# Designing a minibinder against RsfS

The target was RsfS, the bacterial ribosomal silencing factor, which keeps the two ribosomal subunits from joining.

Target sequence: MQSTELKDFVLDKIDDLKAKNVVVLDVKQQSSITETMIICTGTSKTHVRAIGEHVVVEAKKAGEQPLGVEGRDSSEWVLVDLGDVILHIMQEQTREYYQLEKLWSEHNA

Starting minibinder, 75 residues: SFERYLDLAEELEMFVNSYLSPHAAKYLIEVYEKILKRVEEEEEEEELDEEDEEIIERIYETAEEAIEKLRNRLN

Computed backbone of the complex, before any changes:
Amino acid sequence: MQSTELKDFVLDKIDDLKAKNVVVLDVKQQSSITETMIICTGTSKTHVRAIGEHVVVEAKKAGEQPLGVEGRDSSEWVLVDLGDVILHIMQEQTREYYQLEKLWSEHNA
Amino acid sequence: SFERYLDLAEELEMFVNSYLSPHAAKYLIEVYEKILKRVEEEEEEEELDEEDEEIIERIYETAEEAIEKLRNRLN
Repeated sequence: MQSTELKDFVLDKIDDLKAKNVVVLDVKQQSSITETMIICTGTSKTHVRAIGEHVVVEAKKAGEQPLGVEGRDSSEWVLVDLGDVILHIMQEQTREYYQLEKLWSEHNA
Repeated sequence: SFERYLDLAEELEMFVNSYLSPHAAKYLIEVYEKILKRVEEEEEEEELDEEDEEIIERIYETAEEAIEKLRNRLN
């Protein structure tokens, strides 16, 4: 699956489970490792875990075996590595505090 | 504030200390490098007190240690 198709696939799967506040960052110019970061919010630890599990299961079915899944034990912040796409699933307060996506922003006004 | 960057660098250690693919390890190195870049930019743009300078030193130490751990896993 090409990078753009993989991005759209992941967006569809997190939408299936009603992930909130979805942000897509095109990092091709800033990263040599991945092309797209997707950051989304789950409303609880259970919701975060469910989003991550759904993406992993559906990616395997589609032949896009994840390279890794991290943070499932805590379920405050789950990272799903799909190669050209890195998915971050975070609880709201965790996401609001760390502001991960601002690291890639040039204008934070 | 610089405390947010320190807290972020420390929180990311849960991934650093987990079993990682080589790809995820390389990605996390880039994330730590981004943290350091943002810290450097804010250092140049803001007036720093002694507390800020101490926190910044801790950020560099935390990030350098994490990057070293990640690089060691790539061998």

The site on RsfS centred on strands carrying Met37, Trp77, Leu79, Ile86 and His88, along with the acidic Glu70 and Asp81. A loop spanning Gln30 to Thr34 and the helical residues Tyr97, Tyr98, Leu103 and Trp104 completed it. The binder covered this surface with helices 1 and 2 and the loop between them.

All structures and binding outcomes here were computed, not measured. Each step was built on and compared with the best design so far, called the reference, and its changes were kept only if they improved on it.

## Step 1: R4D, E13R, Y27H

For R4D, E13R and Y27H, the model expected binding to fall. In helix 2, binder His27 kept the tyrosine's hydrogen bond to target His88 but no longer reached Thr34 or Leu79. Binder Asp4 lost the arginine's packing against target Tyr97 and Gln99, while position 13 stayed outside the interface. Either shortened side chain could have been responsible.

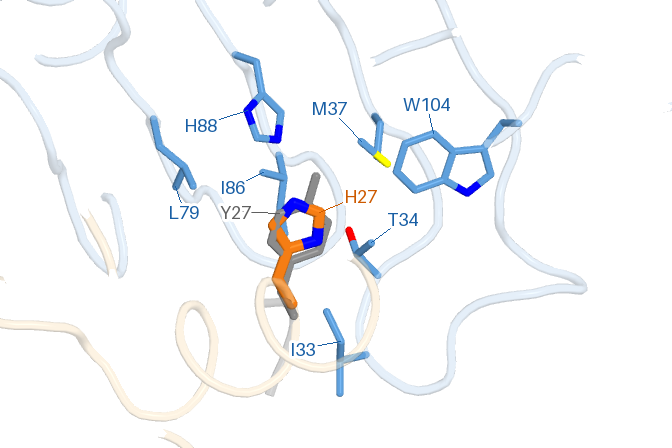
Y27H, with the old side chain in gray, the new in orange and target residues including Met37, Leu79 and His88 in blue. The close-ups each come from a single predicted structure, whose polar contacts are dashed; some don't hold up in repeat predictions, and the text doesn't count them.

## Step 2: E11Q, F15Y, L28K

The binder carrying E11Q, F15Y and L28K was predicted to bind far more weakly than the reference. Binder Gln11 lost the hydrogen bond to target Tyr98. Binder Tyr15 bonded to the backbone of target Trp77 but left Glu70 and Leu79. Binder Lys28 formed a salt bridge with target Glu70, which lost its bond to binder Ser18. Adding polar groups near the hydrophobic target Leu79 may have been costly.

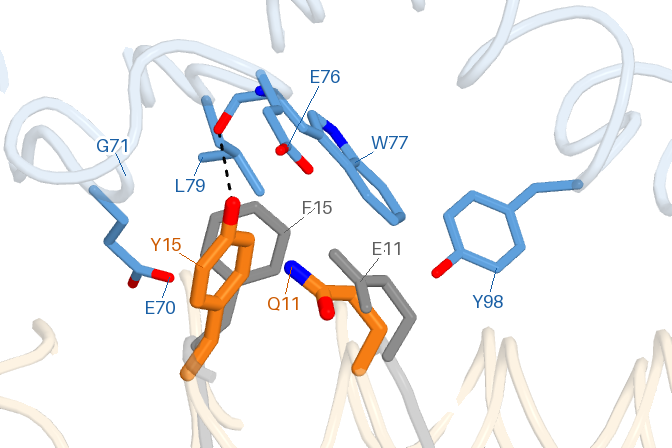
F15Y and E11Q near target Glu70, Trp77, Leu79 and Tyr98.

## Step 3: D7E, E11D, L12F

Variant D7E, E11D, L12F showed a large loss in predicted affinity. In helix 1, Glu7 retained the hydrogen bond to target Tyr97, and binder Phe12 reached beyond target Trp77 to His88 and Leu100. However, the shorter binder Asp11 left target Trp77, and binder Arg4 lost its packing. The bulkier ring may have shifted the helix, though no change was isolated.

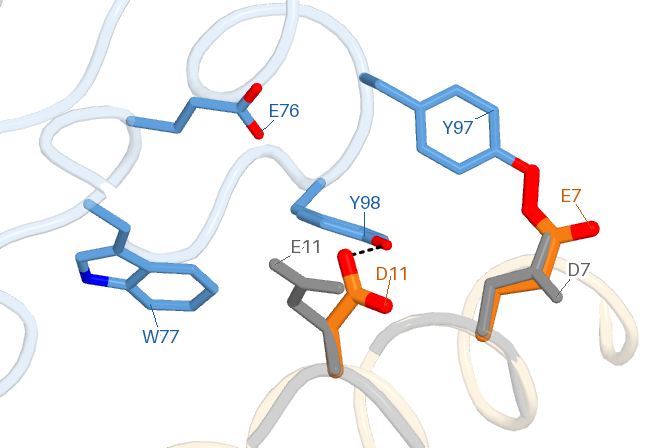
E11D and D7E beside target Glu76, Trp77, Tyr97 and Tyr98.

## Step 4: F15A, E30D, I35L

With F15A, E30D and I35L, binding was expected to fall sharply. Binder Phe15 had covered target Glu70, Trp77 and Leu79, and alanine reached none of them. Binder Asp30 kept only a bond to target Ser31, while binder Leu35 still met target Leu103. Stripping a large hydrophobic group from the strands was the likeliest cause.

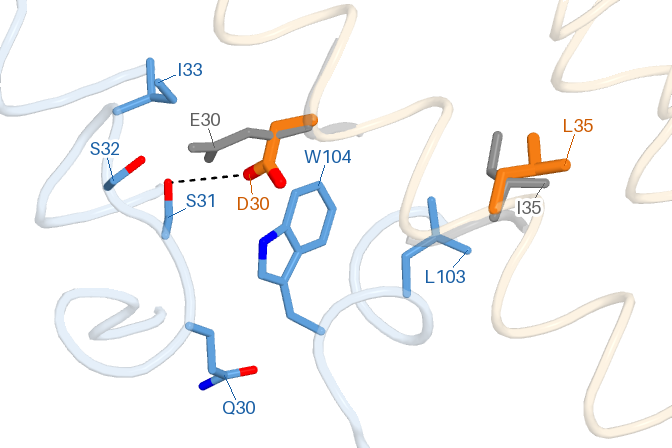
E30D and I35L with target Ser31, Ser32, Ile33 and Leu103.

## Step 5: E11F, S21G, R38E

Carrying E11F, S21G and R38E, the binder fell far below the reference in modelled binding. Its loop residue Ser21 had touched target Leu67 and hydrogen-bonded to Asp81; glycine did neither and may have loosened the loop. Binder Phe11 still lay against target Trp77 and Tyr98, while binder Glu38 lost the arginine's bonds to the target backbone. This step alone could not separate the effects.

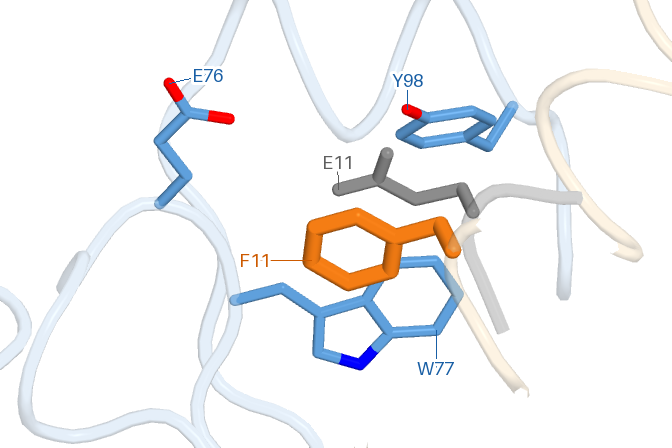
E11F next to target Glu76, Trp77 and Tyr98.

## Step 6: K26A

Variant K26A showed essentially no change in predicted affinity. Alanine at this helix 2 position touched target Ile33 as lysine had, suggesting that the long chain and its charge added little.

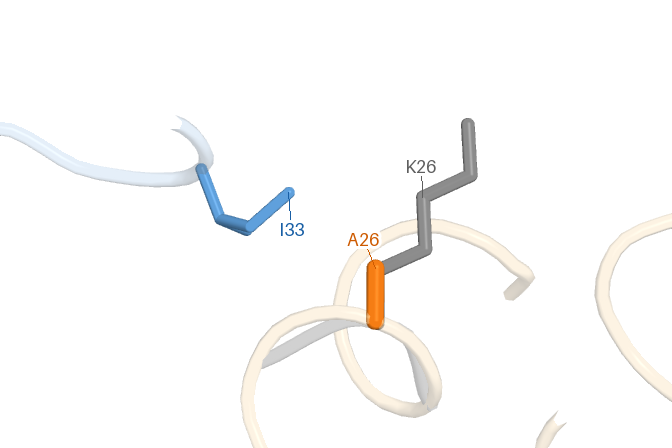
K26A beside target Ile33.

## Step 7: L8F, M14F, E30L

For L8F, M14F and E30L, the model expected weaker binding. Binder Phe8 kept target Trp77 and Tyr98 and added Leu100 and Leu103, but binder Phe14 lost the methionine's contact with target Trp77. Binder Leu30 packed against target Ile33 and Trp104, giving up hydrogen bonds to Ser31 and Ser32. With gains and losses mixed, the contacts revealed no single cause.

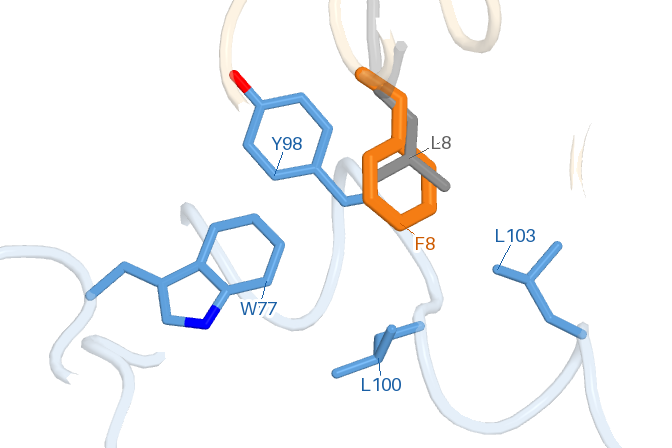
L8F among target Trp77, Tyr98, Leu100 and Leu103.

## Step 8: A24T

The binder carrying A24T was predicted to outperform the reference. Near the start of helix 2, Ala24 had bonded to target Asp81 through its backbone alone. Threonine kept that bond and added one from its hydroxyl, a good partner for a carboxylate and the probable source of the gain. Binder Ser21 also gained a bond to the backbone of target Leu67. A24T was carried forward.

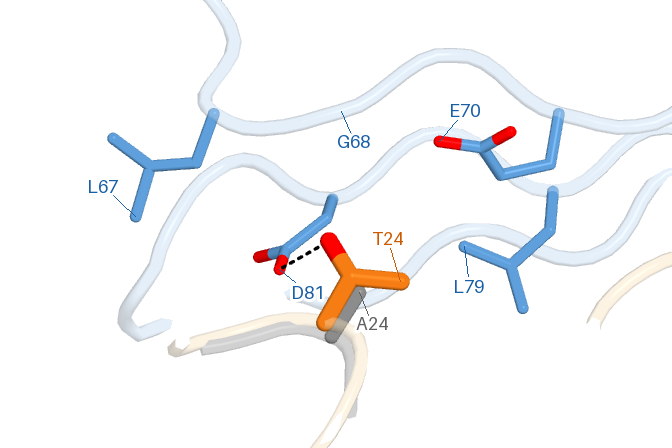
A24T with target Leu67, Leu79 and Asp81.

## Step 9: E11R, F15M, E30S

Variant E11R, F15M, E30S left computed affinity about the same. Binder Arg11 replaced a like-charge pairing with a salt bridge to target Glu76, and binder Met15 preserved most of the phenylalanine's packing. Binder Ser30 lost hold of the target loop. These effects may have cancelled, or each may have been small.

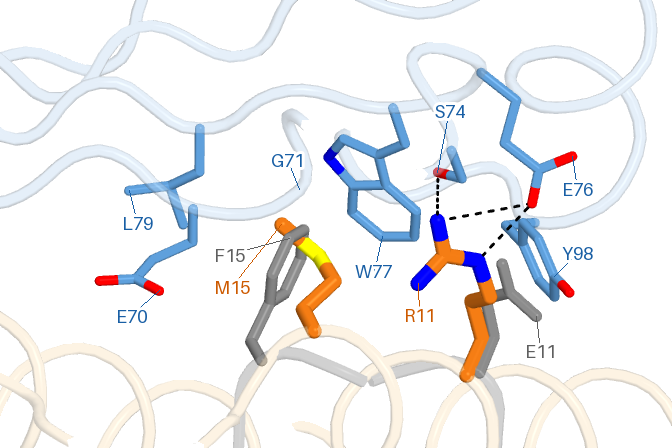
E11R and F15M near target Ser74, Glu76, Trp77 and Leu79.

## Step 10: E11F

For E11F alone, the model expected binding to hold. Like the glutamate, binder Phe11 rested on target Trp77 and Tyr98. It gave up the hydrogen bond to Tyr98 but removed a negative charge near target Glu76, plausibly an even trade.

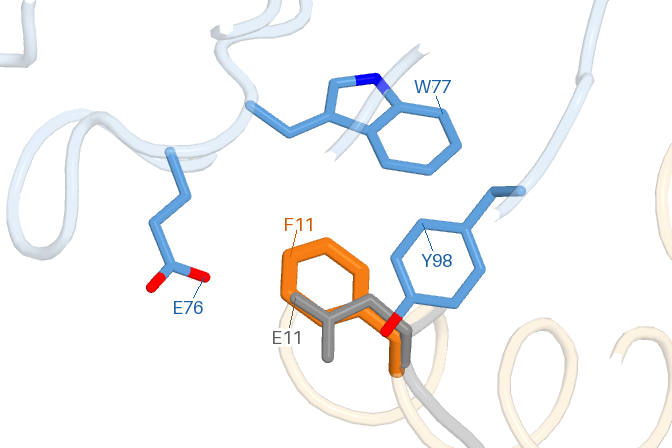
E11F with target Glu76, Trp77 and Tyr98.

## Step 11: R38E

The binder carrying R38E matched the reference in predicted binding. In helix 2, Glu38 still touched target Leu103, and the lost bonds to the backbone of Leu103 and Ser105 appeared dispensable. Together with step 10, this pointed to S21G as the main liability in step 5, although that step had combined changes on a binder lacking Thr24.

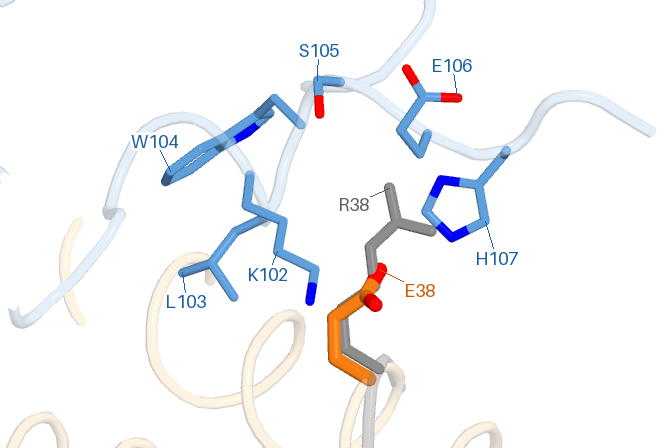
R38E alongside target Leu103, Trp104 and Ser105.

## Step 12: R4N, Y5M, H23Y

Variant R4N, Y5M, H23Y suffered a large loss in modelled affinity. Binder His23 had bridged the target's Ile33 backbone and Asp81 with hydrogen bonds while touching Leu67 and Gly83. Tyrosine, larger and without the two ring nitrogens, kept only Leu67. That probably mattered most, though binder Asn4 also withdrew from target Tyr98 and Gln99, and binder Met5 lost a faint contact with target Leu103.

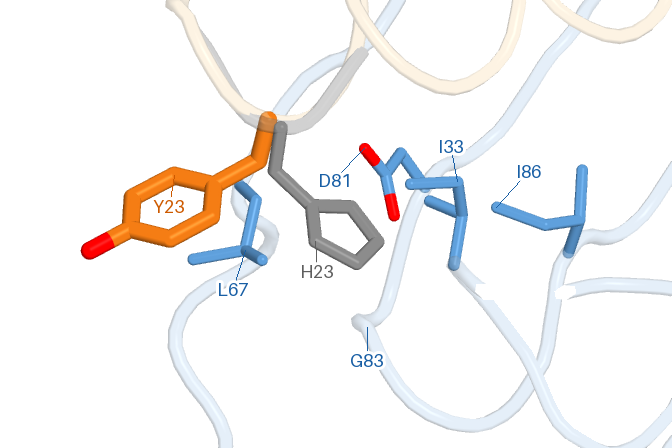
H23Y among target Ile33, Leu67, Asp81 and Gly83.

## Step 13: L20F, T24W, Y27Q

With L20F, T24W and Y27Q, binding was expected to drop steeply. Binder Trp24 reached target Leu79 and Ile86 but forfeited both bonds to Asp81. Binder Gln27 bonded to target Ser31 instead of His88 and lost most of the tyrosine's packing, while binder Phe20 left target Glu70. Any of these losses could have contributed.

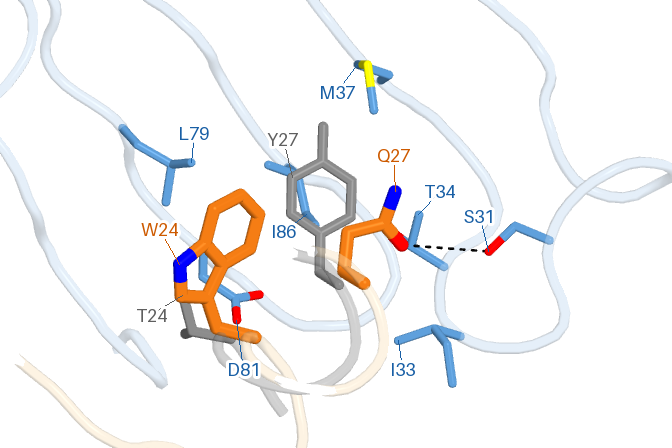
Y27Q and T24W with target Ser31, Leu79, Asp81 and Ile86.

## Step 14: Y5L, E11F, F15W

Carrying Y5L, E11F and F15W, the binder was predicted to be level with the reference. Its Trp15 covered the same target residues as phenylalanine, and its Phe11 again met target Trp77 and Tyr98. Binder Leu5, like the tyrosine, only grazed target Leu103. The largely conserved packing was consistent with the outcome.

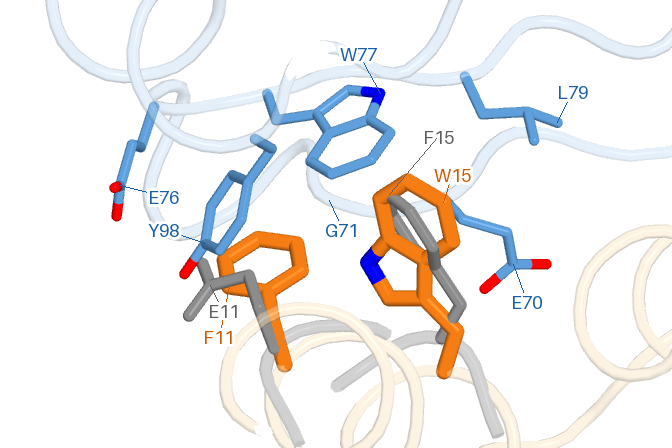
F15W and E11F near target Glu70, Trp77, Leu79 and Tyr98.

## Step 15: E11F, F15W, E45R

Variant E11F, F15W, E45R showed a gain in predicted affinity. Binder Phe11 and Trp15 both lay against target Trp77, an aromatic partner suited to them, and binder Arg45 brushed target Asn108 where glutamate had made no contact. This design differed from step 14 only in having Tyr5 and Arg45, and the contacts did not explain its advantage. All three changes entered the reference.

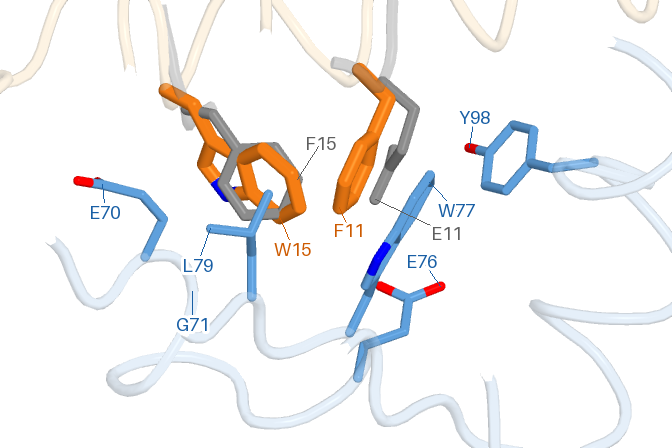
F15W and E11F beside target Glu76, Trp77, Leu79 and Tyr98.

## Step 16: R45F

For R45F, the model expected binding to hold. At the end of helix 2, Phe45 lost the marginal contact with target Asn108, suggesting that the previous gain did not specifically require arginine.

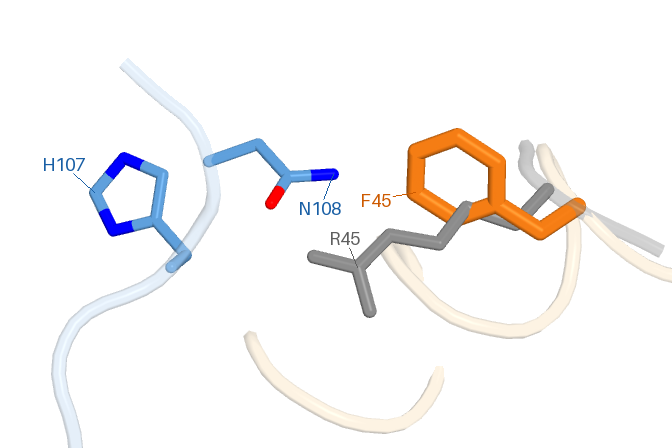
R45F with target His107 and Asn108.

## Step 17: R38E, E46V, N72R

The binder carrying R38E, E46V and N72R roughly equalled the reference in computed binding. Its Glu38 again kept target Leu103 and lost the backbone bonds, this time sitting near the like-charged target Glu106. Binder positions 46, in a loop, and 72, in helix 3, stayed clear of the target.

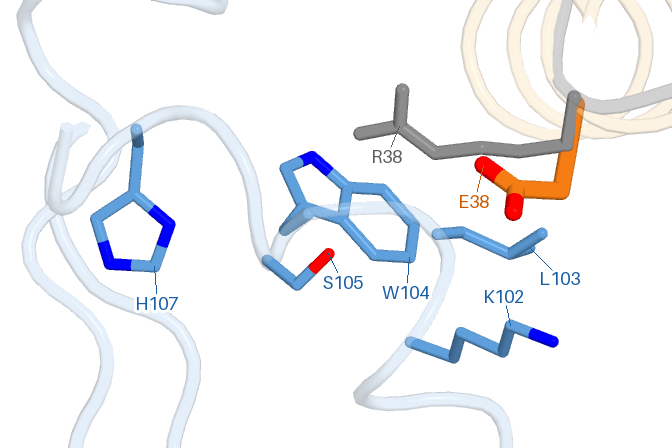
R38E near target Lys102, Leu103 and Ser105.

## Step 18: Y5F, E30Y, E41Q

Variant Y5F, E30Y, E41Q brought no clear change in predicted affinity. Binder Tyr30 exchanged hydrogen bonds to target Ser31 and Ser32 for packing and a bond with Trp104, apparently a comparable arrangement. Binder Phe5 settled against target Leu103, and position 41 remained out of contact.

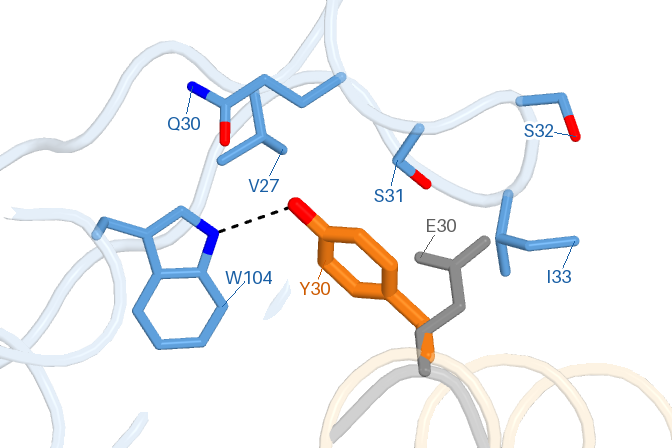
E30Y among target Ser31, Ser32 and Trp104.

## The final design

The best design came from step 15 and carried E11F, F15W, A24T and E45R. It was predicted to bind better than the start, with a confidently modelled interface.

Final sequence: SFERYLDLAEFLEMWVNSYLSPHTAKYLIEVYEKILKRVEEEEEREELDEEDEEIIERIYETAEEAIEKLRNRLN

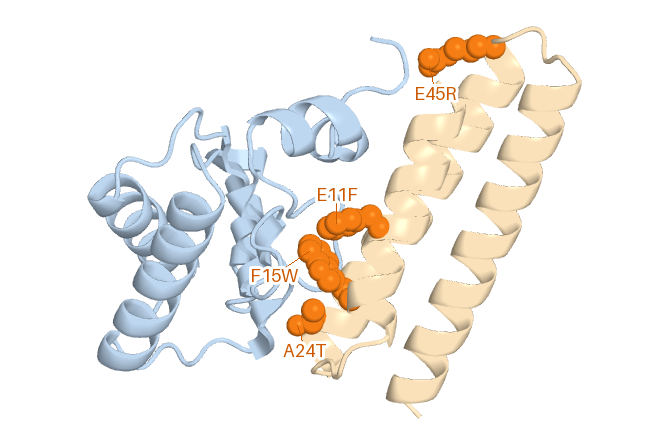
The final complex, with the target in pale blue, the binder in pale orange and the side chains changed from the start as orange spheres.

## What RsfS wanted from a binder

The predictions favored compact hydrogen-bonding residues around target Asp81 and Leu67: binder Ser21, His23 and Thr24. A24T was the only change that improved predicted binding on its own.

Over the target strands, they favored tyrosine at binder position 27 and a large hydrophobic residue at 15, whether phenylalanine, methionine or tryptophan. Binder position 11 accepted glutamate, arginine or phenylalanine, all long enough to reach target Trp77, and the best design paired Phe11 with Trp15. Binder Arg4, Asp7 and Leu8 covered target Tyr97 and Tyr98, whereas binder positions 26, 30, 38 and 45 tolerated substitution.

The predictions disfavored designs with glycine at binder position 21, bulky rings at 23 or 24, smaller residues at 27, alanine or tyrosine at 15, or lysine at 28. Designs that shortened Arg4 or placed phenylalanine at 8, 12 or 14 also fared worse. These warnings all came from combined changes, so each remained an inference.